A protein surface built largely from β-strands poses a mixed chemical problem. Nonpolar side chains lie among charged ones and polar backbone groups, and a binder that displaces water from this surface has to make up for the hydrogen bonds it breaks. Here the surface belongs to bacterial single-stranded DNA-binding protein, and the binder is a 67-residue minibinder.

Target sequence: MASFVTDDFFLVSHMMDGLITGRLTGTPEHRSDRNRRPFMVARVRSEASDGTSIPVNVVAFDAQACEVLRNLIEGDAVALRGSFTPKVWIDRQEQPHPVLDVVAHQVMATPEFQDR

Starting binder sequence: MRIKITMDEKALSKKDQAKVRKVRNMVKSMDVDPKDFEDAKFQLRNGLKFFGVNPKYVLIELVPAGQ

Folding the sequences together gives this model.
């Protein structure tokens, strides 16, 4: 499964099913497309076990995942289970930086655990 | 392989036990390659810590599927 994600995007019939945790780096935003289907977008910062920081672009279409995200703000901790697409963006100095795109199917979040 | 999560129910409050059960359910069906286990364990322990659960009382193991 994971070995073909770097191969070619269209050949990945298996999304990388995974778990990632981190903290929101902005407030999740409600969006709707031209067909009036609501979705949520968010950005998360995750830390790999080697200490490197990985930015995560989150999109959620599932209603319950959206409801969880709707209640969150920057700095809140989240756990995301979903379909992962690793990407690389190139900065102005032509240095590559890892980014993870996640379609979140399940979201578990800080307000639920934060003070209680 | 699968991730097995157990907890010290004597040491954790009922609130924290519920949090661990939610994390366990979140990863219950995940198929884990052994080479990825240490990263997955790190993410899970870090997540528990962020959610206010002391990971000292939570054991995370890699087990054969069907165990």
């Amino acid at each position: 499964m994971a070995s073909f994600v770097t191969d070619d995007f269209f050949l990945v019939s298996h999304m990388m099913d995974g778990l990632i945790t981190g903290r929101l780096t902005g407030t999740p935003e409600h969006r709707s497309d031209r067909n009036r289907r609501p979705f949520m977008v968010a950005r998360v910062r995750s830390e790999a076990s080697d200490g490197t920081s990985i930015p995560v672009n989150v999109v959620a279409f599932d209603a319950q995942a959206c409801e969880v995200l709707r209640n969150l703000i920057e700095g809140d901790a989240v756990a995301l289970r979903g379909s992962f697409t690793p990407k690389v963006w190139i900065d102005r100095q032509e240095q590559p930086h890892p980014v993870l795109d996640v379609v979140a199917h399940q979201v578990m979040a800080t307000p639920e655990f934060q003070d209680r | 392989m699968r991730i097995k999560i157990t907890m010290d129910e004597k040491a954790l409050s009922k609130k924290d036990q519920a949090k661990v059960r939610k994390v366990r359910n979140m990863v219950k069906s995940m198929d884990v390659d052994p080479k990825d286990f240490e990263d997955a364990k790190f993410q899970l322990r870090n997540g528990l810590k962020f959610f206010g659960v002391n990971p000292k009382y939570v054991l995370i193991e890699l087990v054969p599927a069907g165990q």

All structures and outcomes described here are computed predictions, and none has been measured. Each design is made from the best design so far and compared with it. At first that is the starting binder, which cannot be placed on the target with confidence.

K15Y/F51K is predicted to diminish binding. It replaces a lysine with an aromatic residue in the binder's first helix and does the reverse in the second. Neither version has a reliable binding mode, so contacts cannot explain the result, and neither substitution can be blamed alone. Both are dropped.

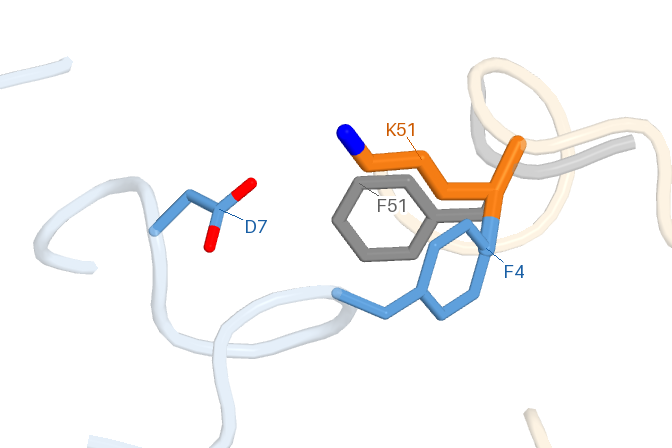
F51K near target F4 and D7, with the old binder laid onto the new pose, the old side chain in gray, the new one in orange and target residues in blue. In every panel, a dashed line is a polar contact in that particular model; the text follows the consensus of the predictions, so the two can differ.

With K15R, predicted binding is essentially unchanged. Arginine keeps the positive charge at this position in the first helix, and the binder's placement remains uncertain. The starting sequence stays the best design so far.

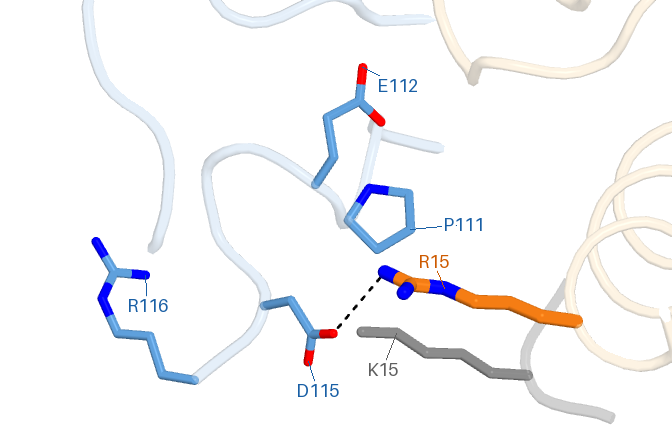
K15R, shown with target P111, E112, D115 and R116.

Predicted affinity falls with K19W. A flexible, charged side chain in the first helix gives way to a bulky indole, but there is no dependable model of either complex to show why this hurts. The lysine stays.

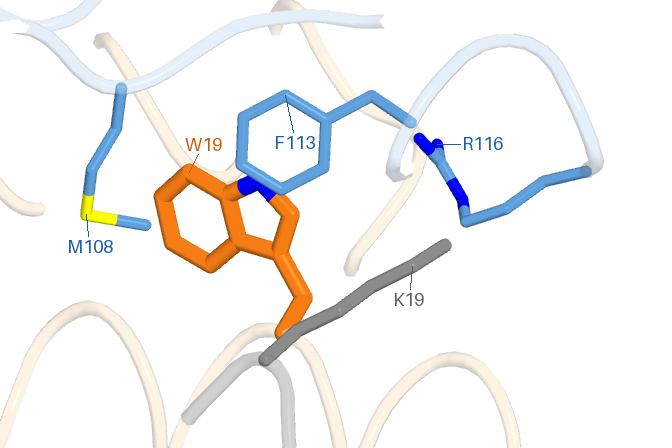
K19W, shown with target M108, F113 and R116.

K22R is predicted to boost binding. The binder now settles into a credible pose, with its R22, in the first helix, lying against target M108 and F113. Lysine and arginine carry the same charge, so the benefit may come from shape: arginine reaches farther, and its flat guanidinium group can rest against sulfur-containing and aromatic side chains. K22R is carried forward.

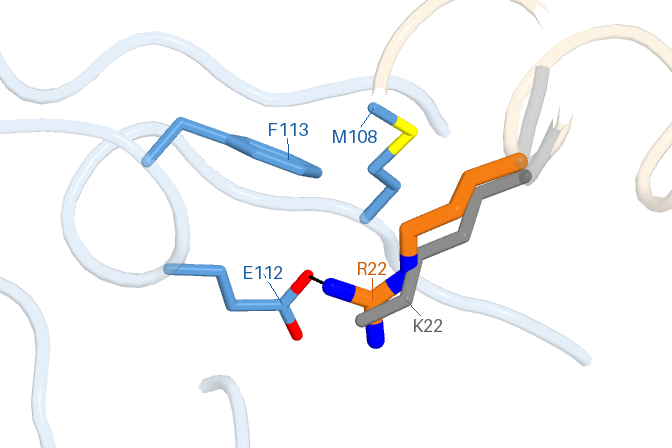
K22R beside target M108, E112 and F113.

Adding S29D improves predicted binding. In the loop after the binder's first helix, serine only grazes target R81, whereas aspartate forms a salt bridge with it. Pairing that positive charge is a plausible source of the gain, and K22R/S29D becomes the best design so far.

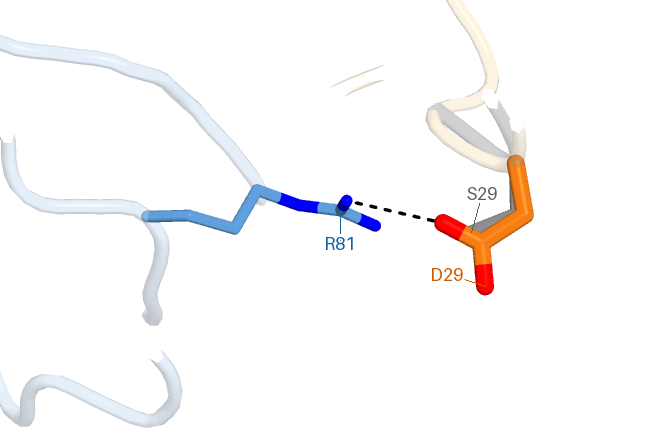
S29D beside target R81.

With M30A, predicted affinity falls sharply. The binder's M30, in the same loop, rests against target G18, L19 and R81, and with alanine there the binder no longer has a well-defined placement. A methyl group probably cannot fill the space that methionine occupies against these strands. M30 is retained.

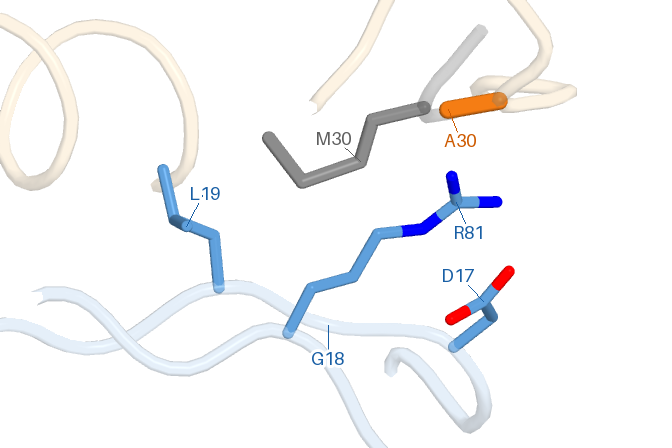
M30A, shown with target D17, G18, L19 and R81.

D29L reduces predicted binding. The salt bridge to target R81 disappears, and leucine finds no consistent partner on the target. Elsewhere, binder F50 gains contact with target T21. In this design the lost charge pair seems to outweigh that gain, and the aspartate stays.

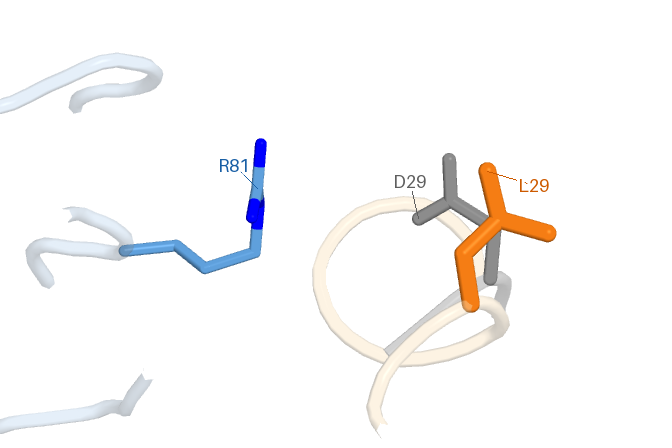
D29L beside target R81.

F42M is predicted to diminish binding. Phenylalanine and methionine at this position in the second helix both touch target A48 and S49, so the contacts alone do not explain the difference. A rigid, flat ring may cover these small residues better than a flexible chain does. The binder keeps F42.

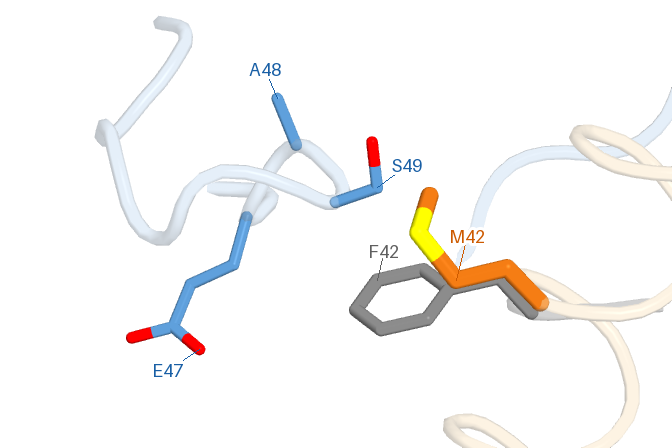
F42M, shown with target E47, A48 and S49.

Predicted binding is greatly reduced by M30P. The methionine that lay against target G18, L19 and R81 is gone, and the pose again becomes uncertain. Proline may also distort the loop, but since alanine fares badly too, the simplest inference is that the interface depends on methionine's long nonpolar side chain. The substitution is dropped.

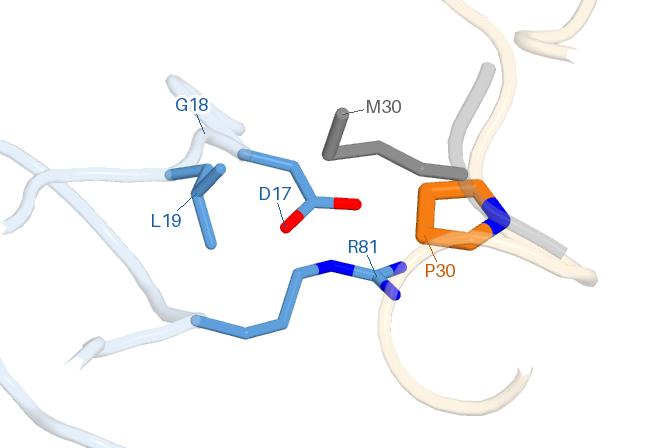
M30P laid onto the earlier design's pose, with target D17, G18, L19 and R81.

With K15R/F50G, predicted affinity rises steeply. Binder K15 had no lasting contact with the target, while R15 donates a hydrogen bond to the backbone of target F113. In the second helix, binder F50 lay against target G22, R23 and A77, while glycine only skims R23 and A77. Binder Q43 also loses its packing against target I20.

The arginine may help secure the first helix, and removing the ring may let the second sit more comfortably. K15R alone made little difference earlier, but that was in a binder with no settled pose, so the credit here cannot be assigned to either substitution. Both join K22R/S29D in the best design so far.

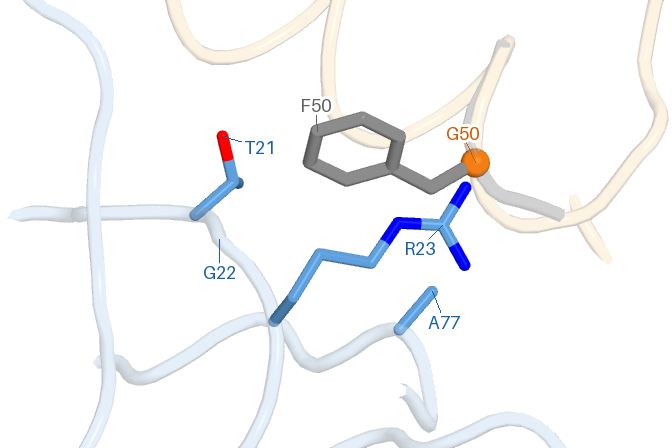
F50G, shown with target T21, G22, R23 and A77.

V23L is predicted to boost binding. Both valine and leucine reach from the first helix to target M108. Elsewhere, the backbone of binder G47 gains a hydrogen bond to target T21, and binder K19 loses contact with target M108. The longer leucine may fit the methionine better and subtly adjust how the helices sit. V23L is carried forward.

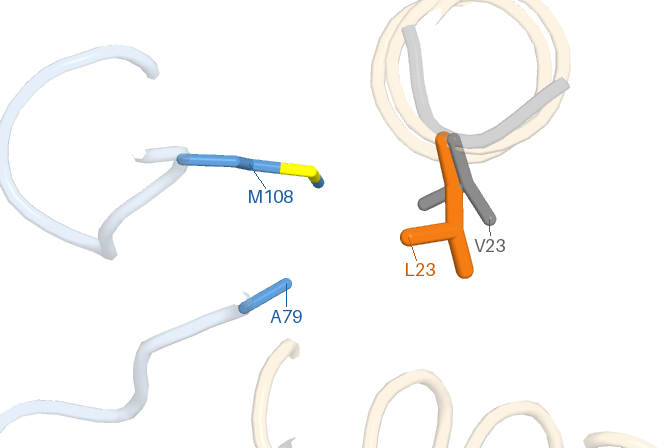
V23L beside target A79 and M108.

G50Y leaves predicted binding about the same. Glycine makes only glancing contact with target R23, A77 and T110, whereas tyrosine lies along target T21, G22 and R23. Binder R22 gains packing against target E112, and binder F51 exchanges contact with target A79 for target F113. An aromatic ring can evidently be accommodated here, so the earlier gain from K15R/F50G should not be read as a rule that this position must be small. Glycine stays.

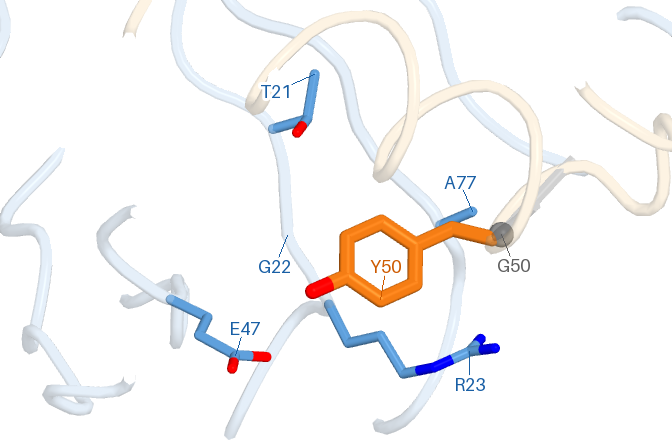
G50Y, shown with target T21, G22, R23, E47 and A77.

Predicted affinity falls with K19M/Q43H. Binder K19 touches target F113 and forms a salt bridge with target D115; methionine, having no charge, instead meets target M108, T110 and P111. Binder Q43, in the second helix, rests on target I20 and hydrogen-bonds with target T21, S46 and the backbone of E47. Histidine keeps some of the bonding to T21, loses the other partners and engages target D8.

The whole binder shifts as well. Its R22 loses a hydrogen bond to the backbone of target V107 and a salt bridge with target E112, and its G47 loses the bond to target T21. Disruption of this polar network probably explains the outcome, though the effects of the two substitutions cannot be separated. Neither is kept.

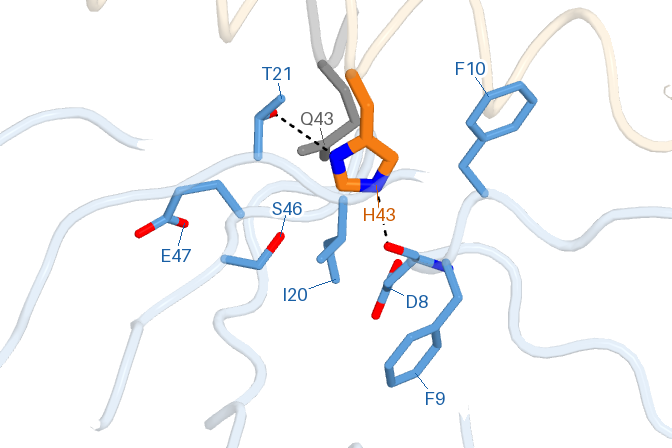
Q43H among target residues including D8, I20, T21, S46 and E47.

D29L, now made in a binder that also carries K15R/V23L/F50G, has no appreciable effect on predicted binding. The salt bridge to target R81 is lost as before, and leucine just brushes that arginine. The same substitution was costly earlier, which suggests that the charge pair matters less once the rest of the interface fits better. D29 is retained.

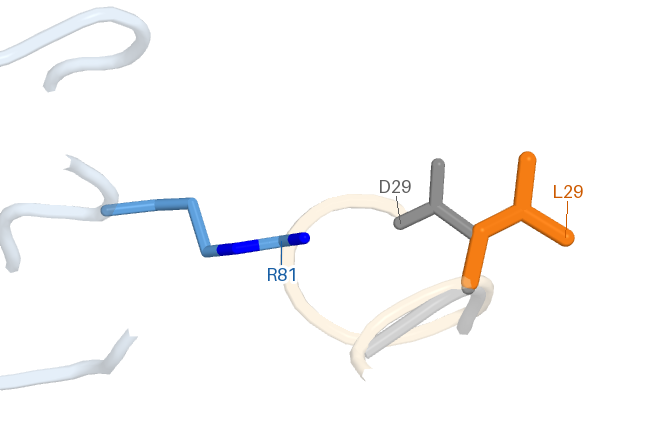
D29L, shown with target R81.

Predicted affinity holds steady with L44I. Either isomer reaches from the second helix to target L19, so this nonpolar contact appears tolerant of where the side chain branches. The leucine stays.

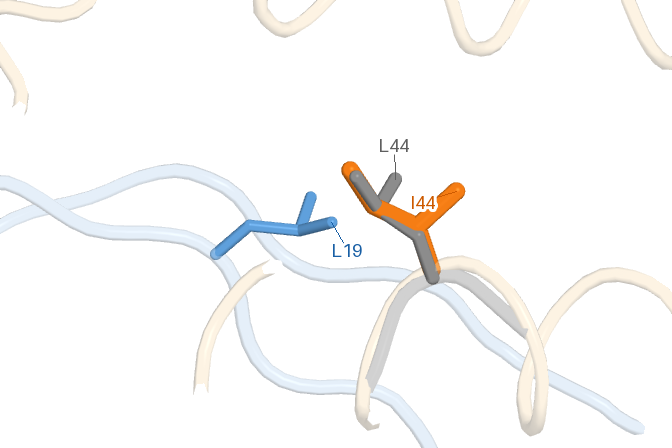
L44I beside target L19.

F51I is predicted to diminish binding severely. From the second helix, binder F51 spreads across target A77, V78, A79, M108, A109 and T110, while isoleucine reaches only M108 and T110. Binder R22 also loses its contact with target F113 and its hydrogen bond to the backbone of target V107, and binder G47 loses its bond to target T21. The broad ring probably seats the binder in a way that supports these other interactions, which a smaller, branched side chain cannot do. F51 is retained.

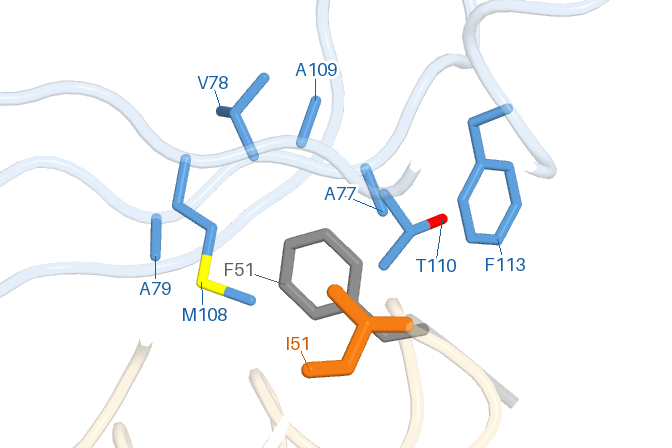
F51I, shown with target A77, V78, A79, M108, A109, T110 and F113.

The best design overall carries K15R/K22R/V23L/S29D/F50G. Its interface is modelled with confidence, and its predicted binding is greatly improved over that of the starting binder.

Final binder sequence: MRIKITMDEKALSKRDQAKVRRLRNMVKDMDVDPKDFEDAKFQLRNGLKGFGVNPKYVLIELVPAGQ

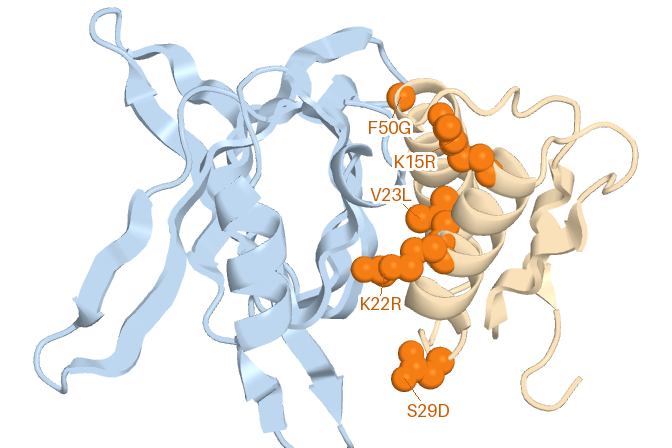
The whole final complex, with the target in pale blue, the binder in pale orange and the side chains that differ from the start as orange spheres.

Against this target, the predictions favor large, well-shaped nonpolar side chains laid on the strands. The clearest cases are methionine at binder position 30, against target G18, L19 and R81, and phenylalanine at position 51, spanning the target segments around A79 and M108. Phenylalanine is preferred to methionine at binder position 42 and leucine to valine at 23, while 44 accepts leucine or isoleucine. Binder M26 and V27 add to the modelled packing, though neither is varied.

Around that core, the predictions favor matched polar groups. Arginine at binder position 22 combines packing with a hydrogen bond to the backbone of target V107 and a salt bridge to target E112. In the final model, binder R15 and K19 both pair with target D115, and binder Q43 and the G47 backbone hydrogen-bond to target T21. Aspartate at binder position 29 suits target R81, although its value depends on the rest of the design, and position 50 does about equally well with glycine or tyrosine. The changes to avoid, by these predictions, are above all shortening binder M30 or trading the F51 ring for a smaller branched chain, and also replacing binder K19 and Q43 together with residues that give up their salt bridge and hydrogen-bond network.